Scientist: The target is a Mortierellaceae "Up-regulated during septation protein 1" domain-containing protein: MSLMQHYLMHPDALDAETDVTMQVMISQAAVDSKGFEVQVPQTVERIKRHHATLNSRIDALTARLSIETKIRDAAQSLLKLHANNKKLARQSSDHLEAANQKVDQVATELWKLSQLAADFQRTLLQHTSGVLALGVVRLEEQGRRERETHAIQLQKARVGRDVEEQL

The starting nanobody, numbered sequentially, is: EVQLLESGGGLVQPGGSLRLSCAASGRNISDFALAWFRQAPGKERELVSEISPSGSAYYADSVKGRFTISRDNSKNTLYLQMNSLKPEDTAVYYCNAMRVPGYSLLNYWGQGTLVTVSS

Co-folded model of the target and the binder:
């Protein structure tokens, strides 16, 4: 069972060592995420849509690269088969060079799109991490204020009781 | 730095047509996602249409079939053809250009052009 699953299923049953470890991990993640650029929801939806479209194009190019690579391998096999015939070897060599150029073109485009997809993914992860870090800070501050308010109320009750006893 | 300038807004009767333009300057925007947003009085800004660098278009359901987004990279310009206009299309229309480079998002806005659809 993962540490996350154990904590989520039985938070009140965690031993002290596991709870301290989780608190350290949360604090480290919050510090590491502080300063990440957070986006408004409409921008996040646009980034996700473009990322999904880009991944579909990457999938299509990956499939095409597989096909062009098989064509190139077949052309190389034909060159070897025709090695002892100068005319056929020249024709096979020209076909192999054309096949190599197509593989190179597809591979270059795939590389460019893959780099862009990594940029989209990094932006989305930094956004999500930044939002969660802000959420942690907000929840911790809310808890501190609630404890402070309760302490003030207890202080007022003690003072009121003391005044009544002197009268 | 990218500057965006919208034009083509105006007053039109219901059922009429307008063509909005957004001219970009400062750099080539061919690798940007380009979008039109609109904001009607008392409403939040909403996405109308978007076109990817590869030319894939998205349309909000409220404008699908009536509006056509296009881009001309040689003129560094985005267009929105608006047909069959309705009173509910009345809004300030904003041009947007967005790019995701490495560690930060580039996101640029125009100042808007007013479209009024009224009899």
């Amino acid at each position: 069972m993962s540490l996350m699953q154990h904590y989520l299923m039985h938070p009140d049953a965690l031993d002290a060592e596991t709870d301290v470890t989780m608190q350290v991990m949360i604090s480290q993640a919050a510090v590491d995420s502080k300063g990440f650029e957070v986006q408004v929801p409409q921008t996040v939806e646009r980034i996700k849509r473009h990322h999904a479209t880009l991944n579909s194009r990457i999938d299509a190019l990956t499939a095409r690269l597989s096909i062009e690579t098989k064509i190139r391998d077949a052309a190389q096999s034909l060159l070897k088969l025709h090695a002892n015939n100068k005319k056929l070897a020249r024709q096979s060599s020209d076909h192999l060079e054309a096949a190599n150029q197509k593989v190179d073109q597809v591979a270059t485009e795939l590389w460019k799109l893959s780099q862009l997809a990594a940029d989209f993914q990094r932006t989305l992860l930094q956004h999500t991490s930044g939002v969660l870090a802000l959420g942690v800070v907000r929840l911790e501050e809310q808890g501190r204020r609630e404890r402070e308010t309760h302490a003030i109320q207890l202080q007022k009750a003690r003072v009121g009781r003391d005044v009544e006893e002197q009268l | 730095e990218v500057q965006l300038l919208e034009s083509g807004g105006g007053l039109v009767q219901p059922g009429g047509s307008l063509r909005l333009s957004c001219a970009a300057s400062g750099r080539n925007i061919s690798d940007f996602a380009l979008a039109w947003f609109r904001q009607a009085p008392g409403k939040e800004r909403e996405l109308v249409s978007e076109i990817s660098p590869s030319g894939s278009a998205y349309y909000a359901d409220s404008v699908k079939g009536r509006f056509t987004i296009s881009r001309d990279n040689s003129k560094n310009t985005l267009y929105l053809q608006m047909n069959s206009l309705k009173p509910e299309d009345t809004a300030v229309y904003y041009c947007n250009a967005m790019r995701v480079p490495g560690y930060s998002l580039l996101n640029y806005w125009g100042q808007g052009t007013l479209v009024t659809v009224s009899s």

Where do they meet?

Colleague: On a helical surface. The binder's Glu50 forms salt bridges with target Arg46 and Arg49, while its CDR3 loop reaches Ile47, Asp119, Phe120 and Arg122. All structures and binding effects here are predictions, not measurements.

Scientist: Would E50Q+Y58Q+Y103W+N107D disrupt binding?

Colleague: Yes, predicted binding is weaker, with no reliable pose. In CDR2, Glu50 loses the charge that pairs with the arginines, a plausible cause, though Tyr58 and two CDR3 residues change too. The start remains the working design.

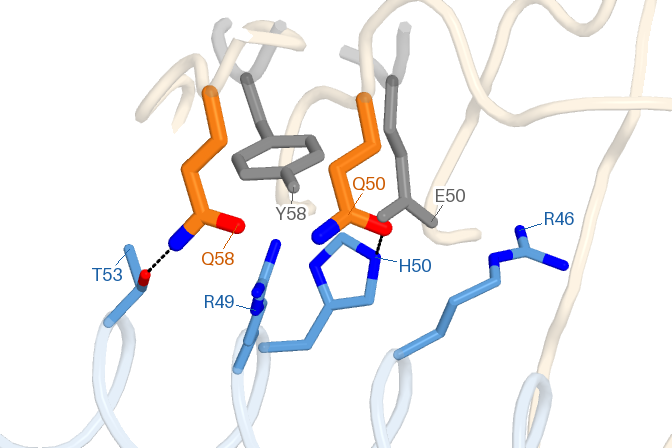
E50Q+Y58Q near target Arg46, Arg49 and His50, with old side chains gray, new ones orange and target residues blue. In every panel, a dashed line is a polar contact in that particular model; only those that persist from model to model count as bonds in the text.

Scientist: Is V100A enhancing, neutral or detrimental?

Colleague: Strongly enhancing, as modelled, so it becomes the working design. In CDR3, alanine keeps valine's contacts with Asp119 and Phe120, gives up Thr123 and gains a backbone hydrogen bond to Arg122. The binder's Asp31 now reaches Leu116, and its Ser54 reaches Arg57 and Leu113. The smaller side chain probably lets the nanobody settle closer.

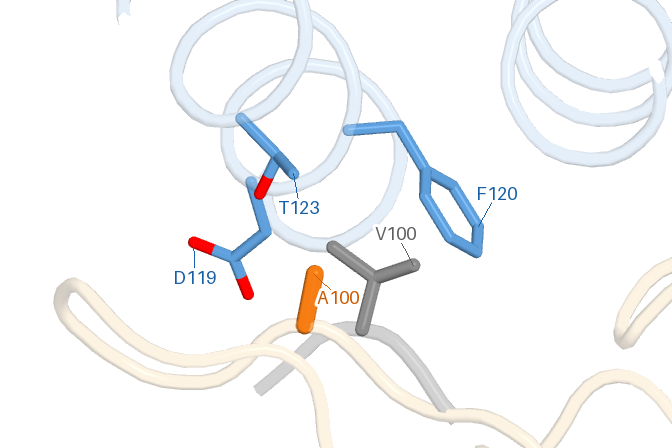
V100A beside target Asp119, Phe120 and Thr123.

Scientist: Good or bad for binding: S52N+S56T+Y58W+P101Q?

Colleague: Bad, by prediction, so it is dropped. In CDR2, Trp58 meets Arg49 as tyrosine did, but Thr56 loosens against Thr53. Binder Ser54 loses Leu113, and Gly102's backbone bond shifts from Arg122 to Asp119. The bulkier set may unsettle the fit.

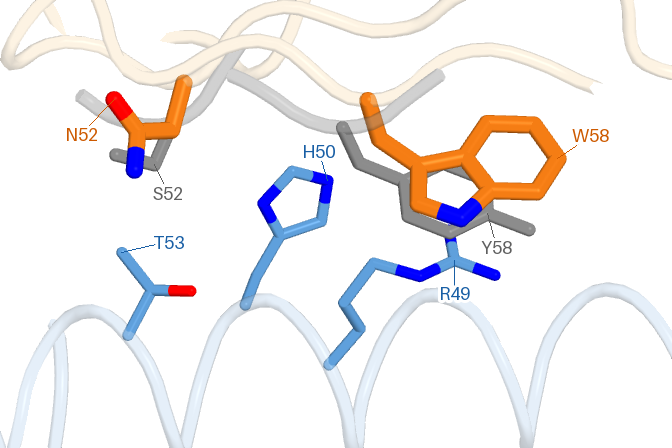
S52N+Y58W near target Arg49, His50 and Thr53.

Scientist: Does S30Y+A35Y+G102W weaken binding?

Colleague: Yes, severely in the prediction, and no dependable pose emerges. Small residues in CDR1 and CDR3, near target Lys112, Arg46 and Arg122, all become large aromatics, so crowding is likely.

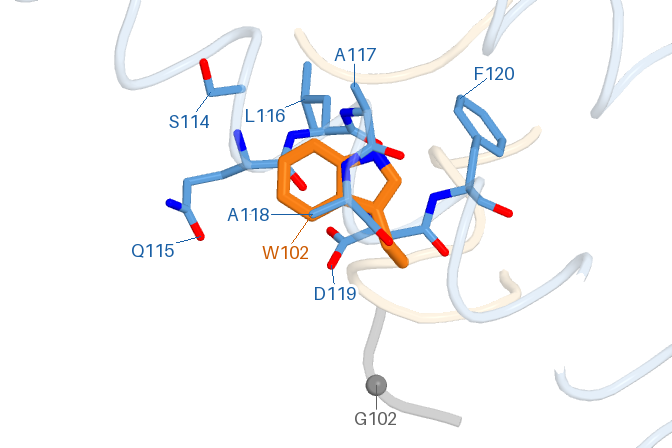
G102W laid onto the earlier pose, near target Leu116, Asp119 and Phe120.

Scientist: Would Y58Q alone disrupt binding?

Colleague: No, predicted binding looks undisturbed. Tyrosine's contact with Arg49 becomes a glutamine hydrogen bond, apparently an even trade. That suggests this edit alone doesn't explain the first trial. Tyr58 stays.

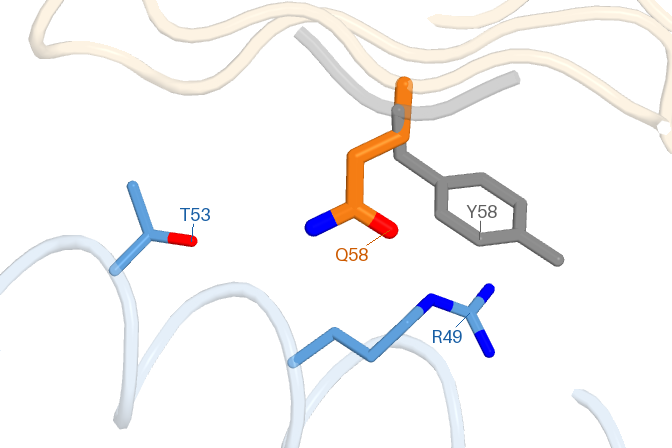
Y58Q beside target Arg49 and Thr53.

Scientist: How would you classify D31N+P53V+S54V+S56V?

Colleague: As enhancing in the prediction, and all are carried forward. In CDR2, Val54 adds Thr53 to the Arg57 and Leu113 contacts serine had. Val53 still meets Leu116, Val56 still meets Thr53, and binder Ser52 gains a hydrogen bond to Thr53. In CDR1, Asn31 gives up aspartate's salt bridge with Lys112. Better nonpolar contact may outweigh that loss, though no edit is isolated.

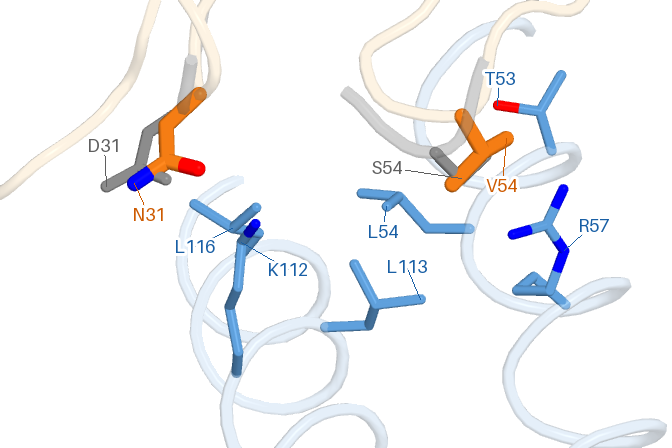
S54V+D31N near target Thr53, Arg57, Lys112, Leu113 and Leu116.

Scientist: Is A33T+L34I+R99Y good or bad?

Colleague: Very bad for predicted binding, so it is discarded. In CDR1, Thr33 keeps His50 and residue 34 stays out of contact. Tyr99 in CDR3 leans more firmly on Leu116, but binder Ser52 and Val54 both lose Thr53. Perhaps the edits tilt CDR2 away.

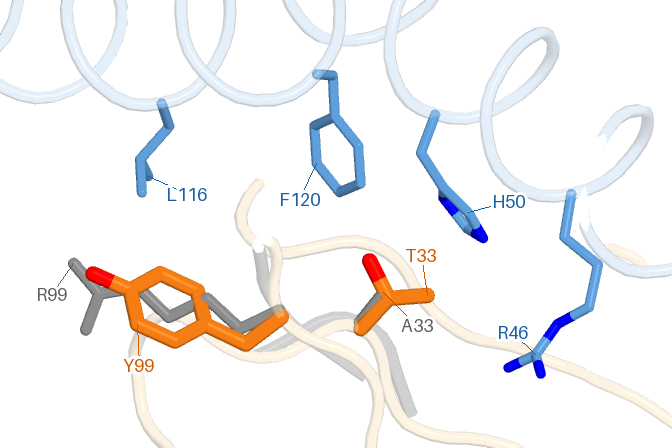
A33T+R99Y near target Arg46, His50 and Leu116.

Scientist: Does S104G weaken binding?

Colleague: No, modelled binding looks unaffected. Serine only grazed Glu37, whereas glycine's backbone bonds to Thr123. Neighbouring Tyr103 reaches target Gly35 and Phe36, but binder Met98 loses Phe120. CDR3 seems to rearrange without net gain, so Ser104 stays.

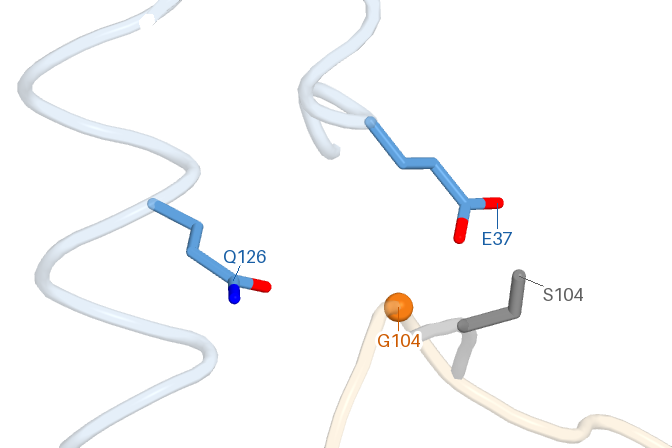
S104G near target Glu37 and Gln126.

Scientist: Would N28S+R99L+A100G+Y103S disrupt binding?

Colleague: No, the prediction hardly moves, and the working design stands. Gly100 loses alanine's contacts with Asp119 and Phe120 but keeps the backbone bond to Arg122, suggesting that smallness matters more here than side-chain contact. The other positions touch the target lightly or not at all.

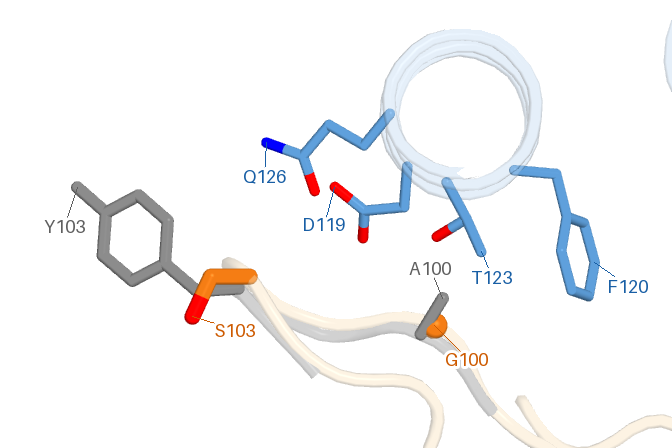
A100G+Y103S near target Asp119, Phe120 and Gln126.

Scientist: Enhancing, neutral or detrimental: L105V?

Colleague: Neutral, as computed, and not adopted. This CDR3 residue keeps Gln39 and its backbone bond to Glu37, but the shorter valine misses Ile47. That contact looks dispensable.

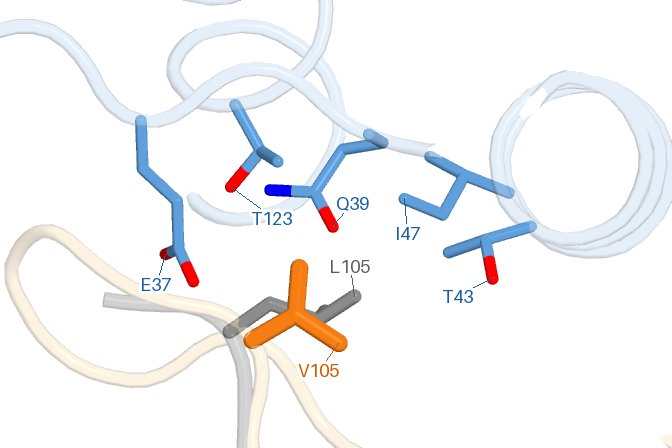
L105V near target Glu37, Gln39 and Ile47.

Scientist: Good or bad: A35L+V53I+V54A+S104A?

Colleague: Very bad in the prediction, with no trustworthy pose. Leu35 adds bulk near Arg46, while Ala54 trims the side chain that spanned Thr53, Arg57 and Leu113. Either could hurt, but the edits can't be separated.

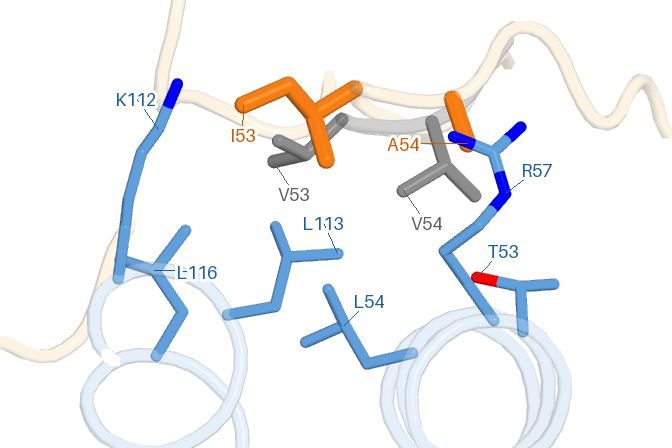
V54A+V53I laid onto the earlier pose, near target Thr53, Arg57, Leu113 and Leu116.

Scientist: Does A33L+P101T+G102S weaken binding?

Colleague: No, it is predicted to strengthen it, giving a new working design. Leu33 extends from CDR1 to Arg46 as well as His50, which alanine already touched. In CDR3, Thr101 has the backbone NH that proline lacks and now bonds to Arg122 through its backbone, while Ser102 keeps glycine's bond there. His50 loses binder Glu50 but gains Val53. Either loop could supply the benefit.

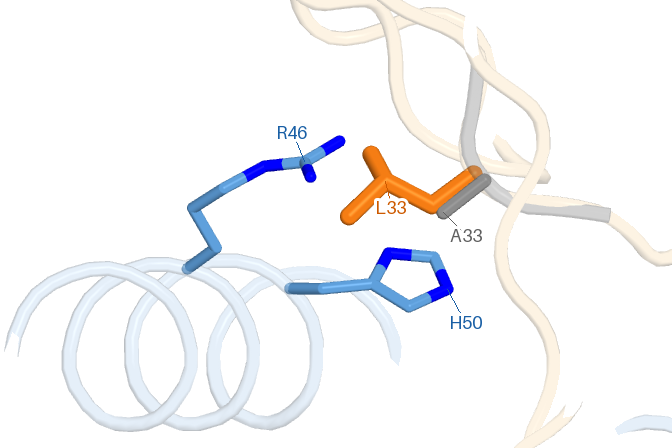
A33L beside target Arg46 and His50.

Scientist: Would E50R+Y58L+R99D+S104R disrupt binding?

Colleague: Yes, predicted binding falls sharply and the pose is unresolved. Arg50 replaces the partner of Arg46 and Arg49 with a like charge, and Arg104 adds another near Arg122. Repulsion is a reasonable inference, although the other edits may contribute.

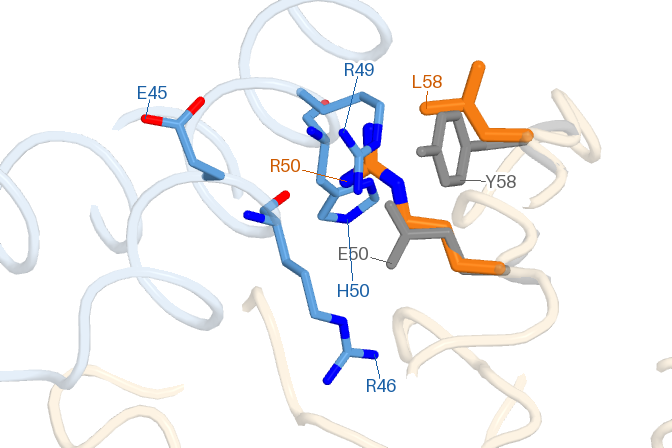
E50R+Y58L laid onto the earlier pose, near target Arg46, Arg49 and His50.

Scientist: How does V54Y classify?

Colleague: Detrimental, by prediction, so valine stays. Tyrosine keeps Arg57 and Leu113 and adds a hydrogen bond to Glu109, but loses Thr53. The binder's Ser52 and Thr101 lose their bonds to Thr53 and Arg122, and Leu33 leaves Arg46. The ring probably props the interface open.

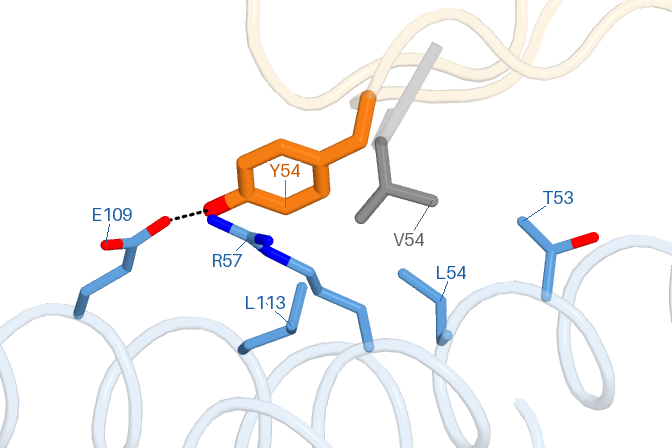
V54Y near target Thr53, Arg57, Glu109 and Leu113.

Scientist: Is N96F good or bad?

Colleague: Bad for modelled binding, so it is rejected. At the base of CDR3, asparagine hydrogen-bonds to Arg46. Phenylalanine can't, and merely brushes it, while framework Leu47 also loses Arg46. Added nonpolar contacts by binder Met98 and Leu105 apparently don't compensate.

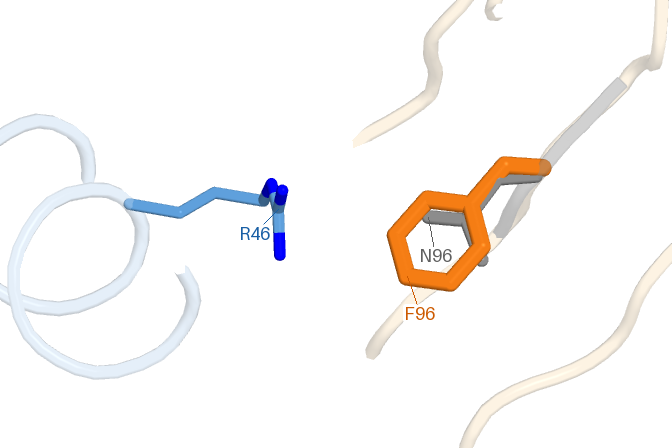
N96F beside target Arg46.

Scientist: Does L33Q+S52G+M98P weaken binding?

Colleague: Yes, greatly in the prediction, leaving no credible pose. Leu33 and Met98 both lay against Arg46, and Ser52 bonded to Thr53. The edits change a contact in every CDR, and proline may also distort CDR3.

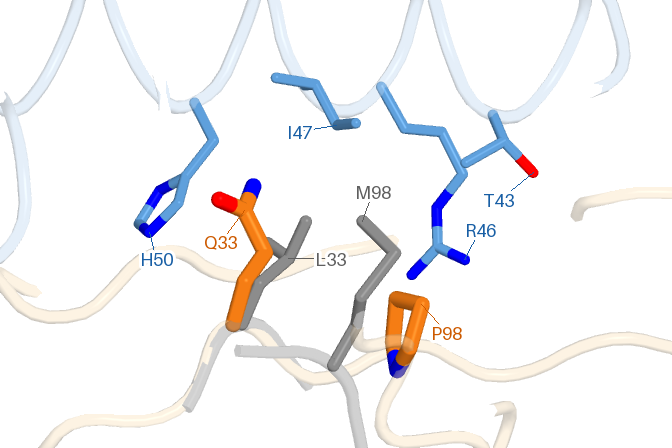
L33Q+M98P laid onto the earlier pose, near target Arg46, Ile47 and His50.

Scientist: Would Y103Q disrupt binding?

Colleague: No, predicted binding is about level, and Tyr103 stays. Tyrosine only skimmed Arg122, and glutamine makes no lasting contact. Thr101 and Ser102 lose their backbone bonds to Arg122, so the contacts don't explain the steady result, and those bonds may not be essential.

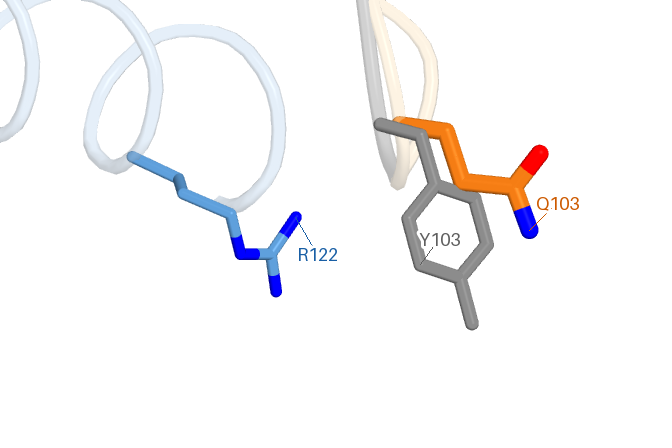
Y103Q near target Arg122.

Scientist: Which design is best overall?

Colleague: The one carrying D31N+A33L+P53V+S54V+S56V+V100A+P101T+G102S, predicted to bind far better than the start, with a confidently modelled interface: EVQLLESGGGLVQPGGSLRLSCAASGRNISNFLLAWFRQAPGKERELVSEISVVGVAYYADSVKGRFTISRDNSKNTLYLQMNSLKPEDTAVYYCNAMRATSYSLLNYWGQGTLVTVSS

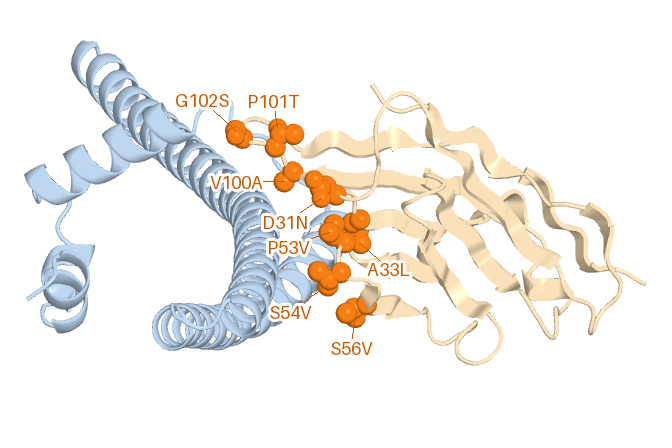
The final complex, with the target pale blue, the binder pale orange and side chains changed from the start as orange spheres.

Scientist: What does this target want from a binder?

Colleague: The predictions favor polar partners for its arginines: Glu50 facing Arg46 and Arg49, and Asn96 bonding to Arg46, with Leu33 and Met98 alongside. They favor compact valines in CDR2 against Thr53, Arg57, Leu113 and Leu116, plus Ser52's hydrogen bond, and a very small residue at binder position 100 by Asp119 and Phe120. Binder positions 58 and 103 to 105 tolerate some change.

Avoid valine at 100 and aromatic rings at 54 or 96. Removing Glu50's negative charge or enlarging Ala35 also looks risky, though that evidence comes only from combined edits.